Client: The target is an EthD domain-containing protein from bacteria: MITFTFVRKREGWSDEDFFRRWAEHTRDFDLVDHPYITKNRLLLIQGDTPYVGIAENHWPDAESLAATAAFYRETERGRAHWADLEQFMDIEGSPTVVAAREADVGPDGIVERLLLPTPPAAGSRDDGGA

The starting antibody Fv, numbered sequentially along each chain, is: VH: EVQLVESGGGLVQPKGSLKLSCAASGFTFSKRWMNWVRQAPGKGLEWVARILNSDHFHVTYYADSVKDRFTISRDDSQSMLYLQMNNLKTEDTAMYYCVRHNGDYWGQGTSVTVSS VL: DIQMTQSPASLSASVGETVTITCRASGNIHNMLAWFQQKQGKSPQLLVYNANILADGVPSRFSGSGSGTQYSLKINSLQPEDFGSYYCQHDTSMQSTFGGGTKLEIK

This is the structural model for those sequences.
Amino acid sequence: MITFTFVRKREGWSDEDFFRRWAEHTRDFDLVDHPYITKNRLLLIQGDTPYVGIAENHWPDAESLAATAAFYRETERGRAHWADLEQFMDIEGSPTVVAAREADVGPDGIVERLLLPTPPAAGSRDDGGA
Amino acid sequence: EVQLVESGGGLVQPKGSLKLSCAASGFTFSKRWMNWVRQAPGKGLEWVARILNSDHFHVTYYADSVKDRFTISRDDSQSMLYLQMNNLKTEDTAMYYCVRHNGDYWGQGTSVTVSS
Amino acid sequence: DIQMTQSPASLSASVGETVTITCRASGNIHNMLAWFQQKQGKSPQLLVYNANILADGVPSRFSGSGSGTQYSLKINSLQPEDFGSYYCQHDTSMQSTFGGGTKLEIK
């Protein structure tokens, strides 16, 4: 499973200082607290966009990703992880998307891979807590 | 134009229940964190509850004073925010505001009176 | 949990004066602080966010400052429409706490 987070920085950070702080957070929190992440890449981006960067993360399954909500809410370490993140990131304004399909495209062919199962019917996911 | 319109307030007896609603319009509701904030008559503001957006799995947070009695929820397809209030107490008497994070838009409020 | 101590609880001032309202946090809140104005019988309105950034449409006579545990709202050259109640708020993703409020009354 592959996620992309489109990252907005909090006001008052230069892009260079933000990227360094973000990389330190990834090293000290994300890679420590989410050992199931098999690949991490941080991209500082340019262009006419509100986003300063993109985080790419590879997860073993949807359960590992979904468990992060309970970790942040219910554990002392998870609360500290989230509190560190919000010092430099605009969390509300930084959406995460999940890649549904990928393709390798070359002059000799196209290889597609489905990355997600079929999503559940609308409204089957309840906000019962996590 | 952003609008938040609360409804469902009223008079209720102690230990009763009430459900508040907030109709949101003028923005992409599913991307925004939402709050309930209350104000007792003649008193200050008190944060009640928050629900995060769909990207953060609609995770909820509560003030200690309402934890286990109140439930915040949302319906992103209808742009609705809710507050289910159970086991109501006289100290829950307040104006209840629907508030978009980070407080840039407030509804007009809906009044809740808990009285025996 | 972070506690917010707002002072003064009430303040009397004349039109044209400059006033300062303060909030103290029990721990470092990293500029995650907002200021609100509430006029009698109305919903609160955002004045300042991130400690020092004015919300859209807020007059420049309002300013926020501070860092760490100490924050202030300054109102220069008070106008008749500035009288009412003021609240600070520490606002994180997981918790939110308002200060006790300051009633600003005309002298």

Consultant: All structures and binding effects here come from computed models of the complex, not from measurements.

Client: The first candidate has heavy R32L and light M94T. What do the original residues touch?

Consultant: Heavy R32, in CDR-H1, forms a salt bridge with target E92; light M94, in CDR-L3, rests against target Y72, R79 and W82. Predicted binding is greatly reduced, and no reliable pose emerges. Leucine cannot pair with a carboxylate, which may contribute.

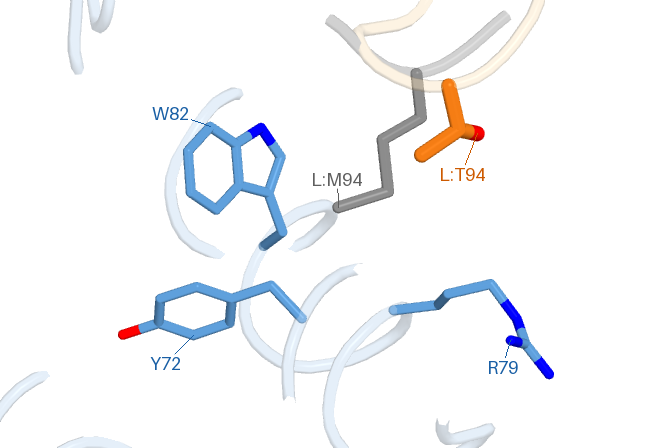
Light M94T overlaid on the starting pose near target Y72, R79 and W82, with the old side chain gray, the new orange and the target blue. Each close-up shows one of several predicted models, with close polar atoms joined by dashes; the text follows the consensus of the predictions, so the two can differ.

Client: The starting design remains the template, then. What about heavy F57V with light S93A?

Consultant: Heavy F57, in CDR-H2, grazes target D127, while light S93 hydrogen-bonds to target W82 and E86. Predicted binding is sharply reduced, leaving the placement uncertain. Losing the serine hydroxyl is one possible cause.

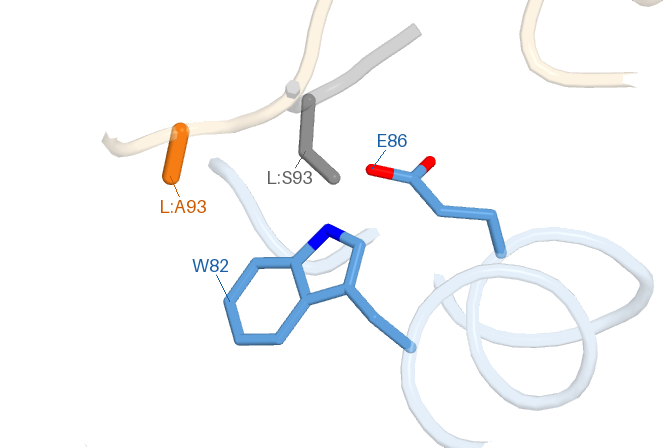
Light S93A beside target W82 and E86.

Client: And heavy D55L and F57L with light Y49N?

Consultant: Heavy D55 and F57 only brush target P95 and D127, respectively; light Y49, a framework residue, hydrogen-bonds to target E11. The trio gives greatly reduced predicted binding and no dependable pose. Asparagine may be too short to reach E11.

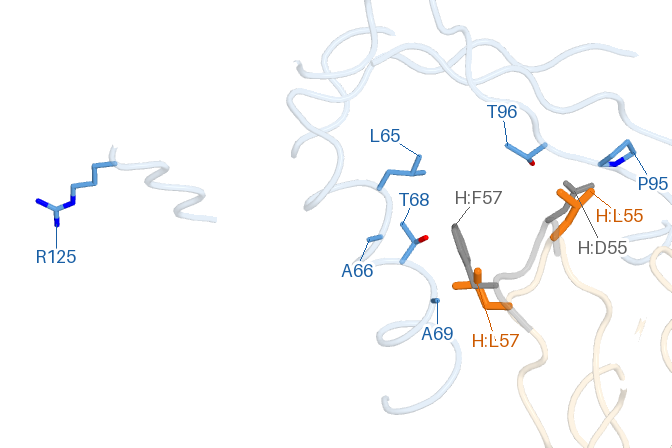
Heavy D55L and F57L near target T68, A69, P95 and T96.

Client: How do light N50Y and M94L fare?

Consultant: Light N50, in CDR-L2, hydrogen-bonds to target R10, and light M94 lies against target Y72, R79 and W82. Predicted binding is much reduced, with no settled arrangement. A bulky ring or a branched leucine might fit poorly.

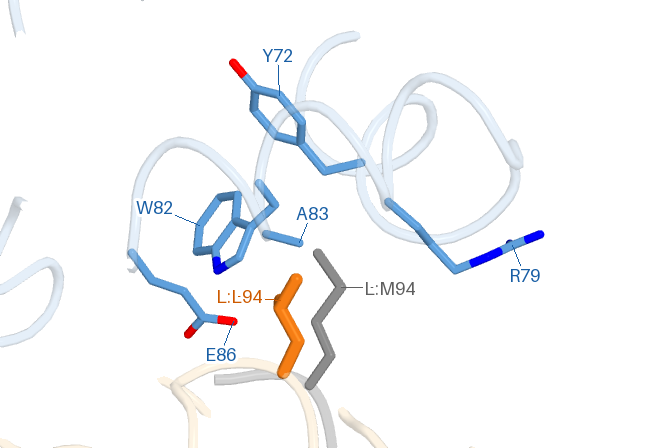
Light M94L overlaid on the template's pose near target Y72, R79 and W82.

Client: Next come heavy W33L and D55N.

Consultant: Heavy W33 covers target I91 and E92 and makes a backbone hydrogen bond to E92; heavy D55 skims target P95. Predicted binding is strongly reduced, and docking is uncertain. Leucine probably cannot replace the broad indole surface.

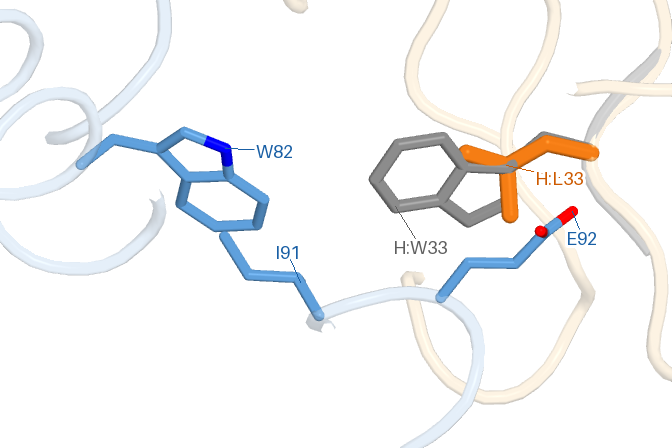
Heavy W33L overlaid on the template's pose near target I91 and E92.

Client: What happens with heavy K31R and N53R?

Consultant: Both original residues make only glancing contact with target E92. Predicted binding is reduced. Heavy R31 stays peripheral, while heavy R53 hydrogen-bonds to the target's E92 backbone and meets P95. Despite further heavy-chain gains, light H30 and Y49 lose hydrogen bonds to target Q87 and E11, which may offset them.

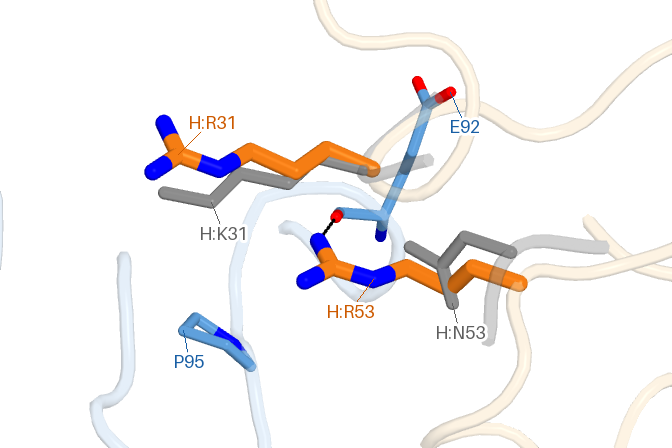
Heavy K31R and N53R beside target E92 and P95.

Client: And heavy R32D with D55S?

Consultant: Heavy R32 supplies the salt bridge to target E92, and heavy D55 hardly reaches target P95. Predicted binding is greatly reduced, without a trustworthy pose. Aspartate would turn that attraction into repulsion, a plausible cause.

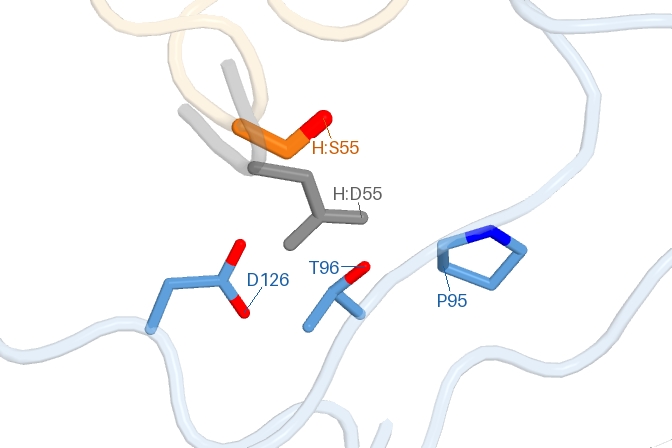
Heavy D55S near target P95, T96 and D126.

Client: What about heavy F57R with light Y49V?

Consultant: Heavy F57 grazes target D127; light Y49 bonds to target E11. The pair leaves predicted binding much reduced and the complex unresolved. Valine cannot make that hydrogen bond, though the arginine could equally be responsible.

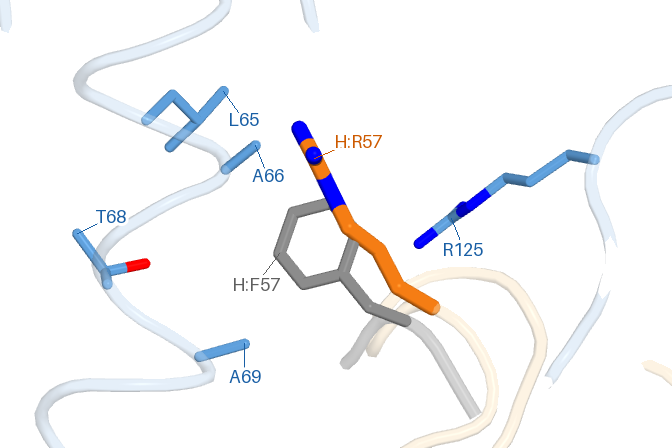
Heavy F57R overlaid on the template's pose near target T68, A69 and R125.

Client: Suppose heavy F57L joins light Y49L and T92A.

Consultant: Besides those same contacts at target D127 and E11, this alters light T92, which leans on target E86. Predicted binding is sharply reduced, with no clear placement. Two aromatic rings disappear together, so the cause is ambiguous.

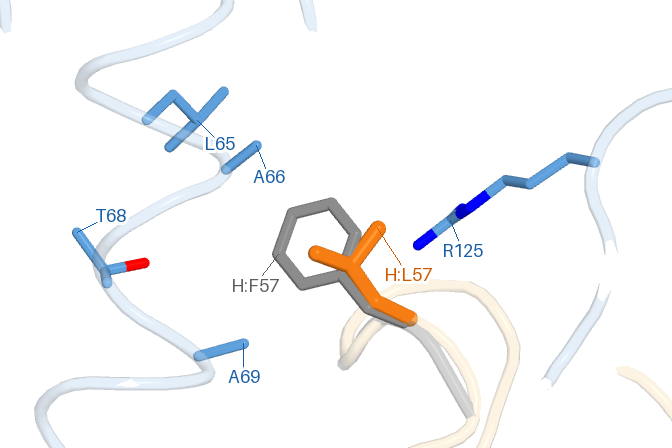
Heavy F57L overlaid on the template's pose near target T68, A69 and R125.

Client: And light Y49L with M94L?

Consultant: The originals touch target E11 and the Y72, R79 and W82 patch, respectively. Again predicted binding is greatly reduced and the pose unreliable. Leucine may suit one or both sites poorly, but neither mutation appears alone.

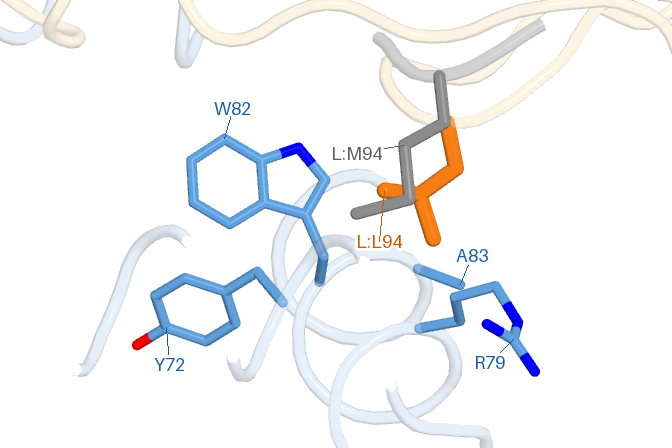
Light M94L near target Y72, R79 and W82.

Client: The next candidate has heavy R32S and H58Y with light H30Y.

Consultant: Heavy R32 pairs with target E92, and heavy H58 has no stable contact. Light H30, in CDR-L1, hydrogen-bonds to target Q87 and, through backbone, R10. Predicted binding is strongly reduced, with no convincing pose. The missing salt bridge is again a suspect.

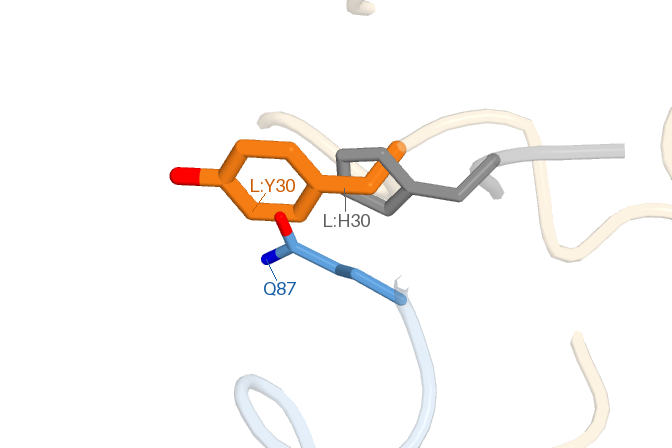
Light H30Y beside target Q87.

Client: What do light T92P and M94Q do?

Consultant: Light T92 contacts target E86, and light M94 contacts target Y72, R79 and W82. Predicted binding is improved, making this the template. Light P92 scarcely touches E86, but light Q94 lies against R79 and hydrogen-bonds to its backbone. Heavy L52 gains target W82, and heavy F57 gains target T68 and Y72.

Glutamine's amide may anchor the loop while proline stiffens it, though their effects cannot be separated. Light H30, Y49 and N50 lose hydrogen bonds to target Q87, E11 and R10, so those bonds seem dispensable here.

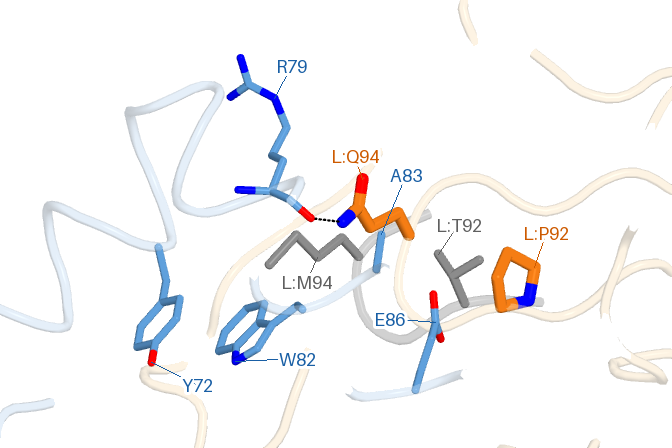
Light M94Q and T92P near target R79, W82 and E86.

Client: From that template, what about heavy F57E with light Q94E?

Consultant: Heavy F57 now nestles among target T68, A69, Y72 and W82, and light Q94 bonds to the target's R79 backbone. Predicted binding is greatly reduced, and no credible pose remains. Glutamate probably suits that largely nonpolar patch poorly, and it lacks glutamine's hydrogen-bond donor.

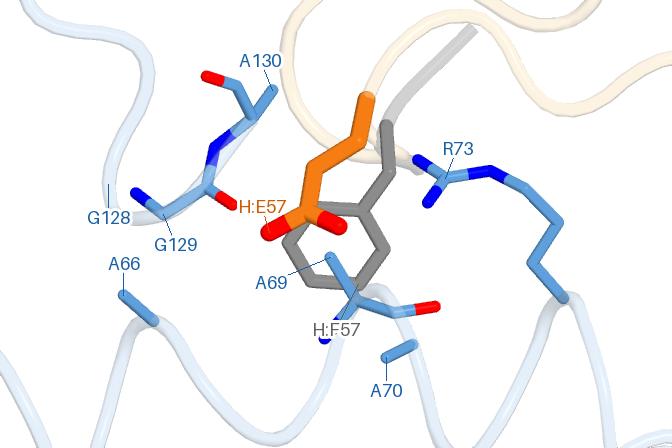
Heavy F57E overlaid on the template's pose near target A69 and R73.

Client: And heavy W33Y with light Q94Y?

Consultant: Heavy W33 sits on target I91 and E92; light Q94 holds target R79. Predicted binding is much reduced, with docking left uncertain. Tyrosine may be too small for the first site or too bulky for the second.

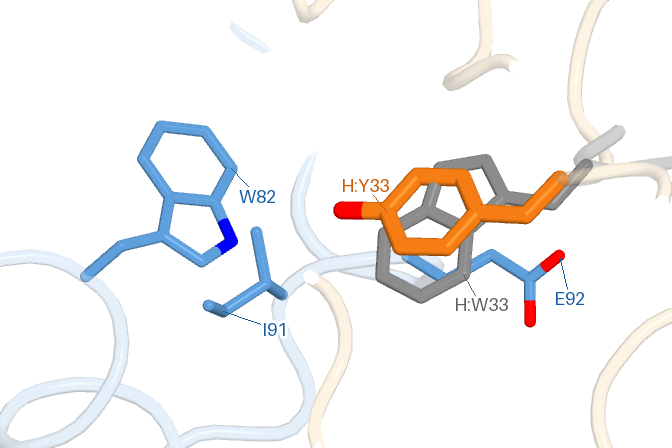
Heavy W33Y near target W82, I91 and E92.

Client: What of heavy D55N, H56N and H58Y?

Consultant: In CDR-H2, D55 brushes target P95 and T96, H56 contacts target W82 and I91, and H58 has no lasting partner. Predicted binding is greatly improved, and this becomes the template. Heavy N55 settles against P95 and T96, hydrogen-bonding to the T96 backbone. Heavy N56 keeps W82, while heavy Y58 still makes no consistent contact.

A neutral amide may approach that backbone more easily than a carboxylate, but no mutation is isolated. D55N and H58Y also appear in earlier candidates with reduced predicted binding, so context apparently matters.

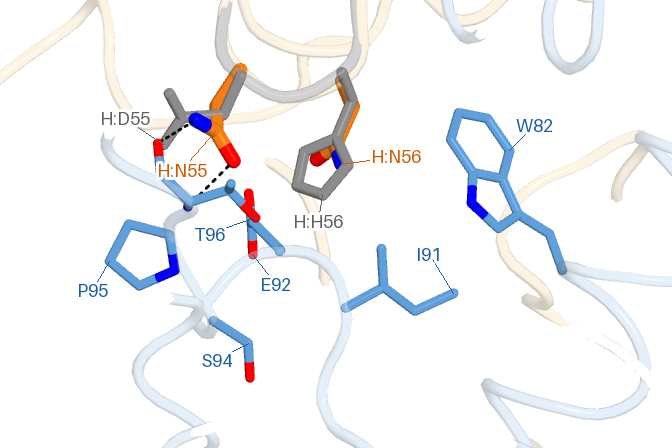
Heavy H56N and D55N near target W82, P95 and T96.

Client: Next are heavy R32S, N56H and F57G.

Consultant: Heavy R32 pairs with target E92, and heavy N56 touches target W82. Heavy F57 fills the T68, A69, Y72 and W82 patch, with a backbone hydrogen bond to target R73. Predicted binding is sharply reduced.

The pose shifts: heavy S32 only grazes E92, heavy G57 has no stable contact, heavy V59 leaves W82, and light Q94 releases target R79. Heavy H56 meets target I91 and E92, bonding to the I91 backbone, but that seems too little to replace the ring and salt bridge.

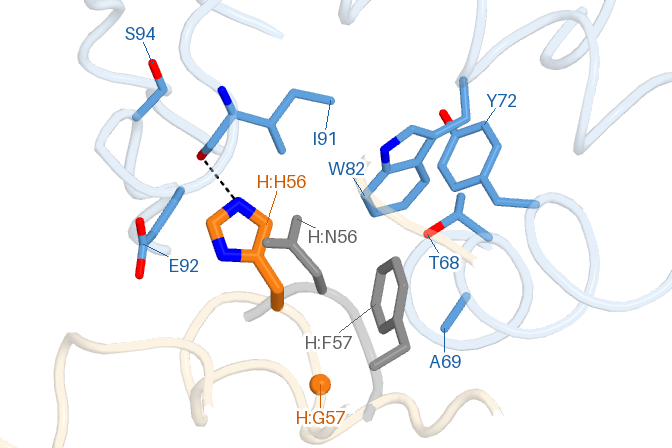
Heavy N56H and F57G near target Y72, W82, I91 and E92.

Client: And heavy F57V and H101R with light S93A?

Consultant: Heavy F57 occupies that same patch, heavy H101 in CDR-H3 touches target E92, and light S93 hydrogen-bonds to target E86 through side chain and backbone. Predicted binding is greatly reduced.

Heavy V57 reaches only target A69, and heavy R101 meets E92 without a salt bridge. Light A93 touches target W82 but keeps only the backbone bond to E86. Light Y49 regains target E11, while heavy V59 loses W82. The lost ring and hydroxyl probably outweigh the gains.

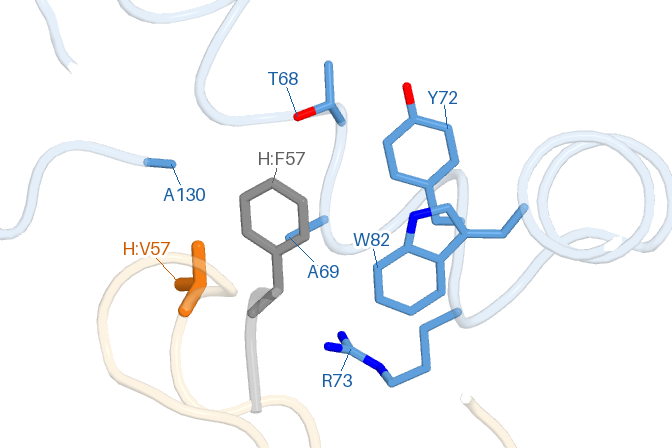
Heavy F57V near target A69, Y72 and W82.

Client: Which design is best overall?

Consultant: The one carrying light T92P and M94Q with heavy D55N, H56N and H58Y. Its predicted binding is greatly improved over the start, and its interface is modelled confidently: VH: EVQLVESGGGLVQPKGSLKLSCAASGFTFSKRWMNWVRQAPGKGLEWVARILNSNNFYVTYYADSVKDRFTISRDDSQSMLYLQMNNLKTEDTAMYYCVRHNGDYWGQGTSVTVSS VL: DIQMTQSPASLSASVGETVTITCRASGNIHNMLAWFQQKQGKSPQLLVYNANILADGVPSRFSGSGSGTQYSLKINSLQPEDFGSYYCQHDPSQQSTFGGGTKLEIK

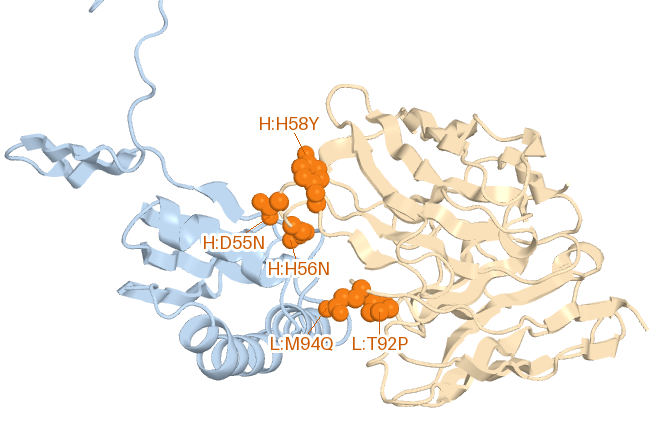
The final complex, with the target pale blue, the binder pale orange and mutated side chains as orange spheres.

Client: What does this target want from a binder?

Consultant: The predictions favor a positive charge at heavy 32 and tryptophan at heavy 33 against the target's I91 and E92 loop, with heavy H101 alongside. They favor phenylalanine at heavy 57 on the helical patch of target T68, A69, Y72 and W82, with heavy L52, N56 and V59 also contacting W82. Neutral amides suit heavy 55 and light 94, bonding to the backbones of target T96 and R79, and the light S93 hydroxyl suits target E86. Light H30, N31, M32 and I53 line the edge at target R10, E11, E86 and Q87.

The models argue against removing or reversing the heavy 32 charge, shrinking heavy 33 or 57, or placing a charge at heavy 57. Since every candidate combines mutations, these preferences are inferences.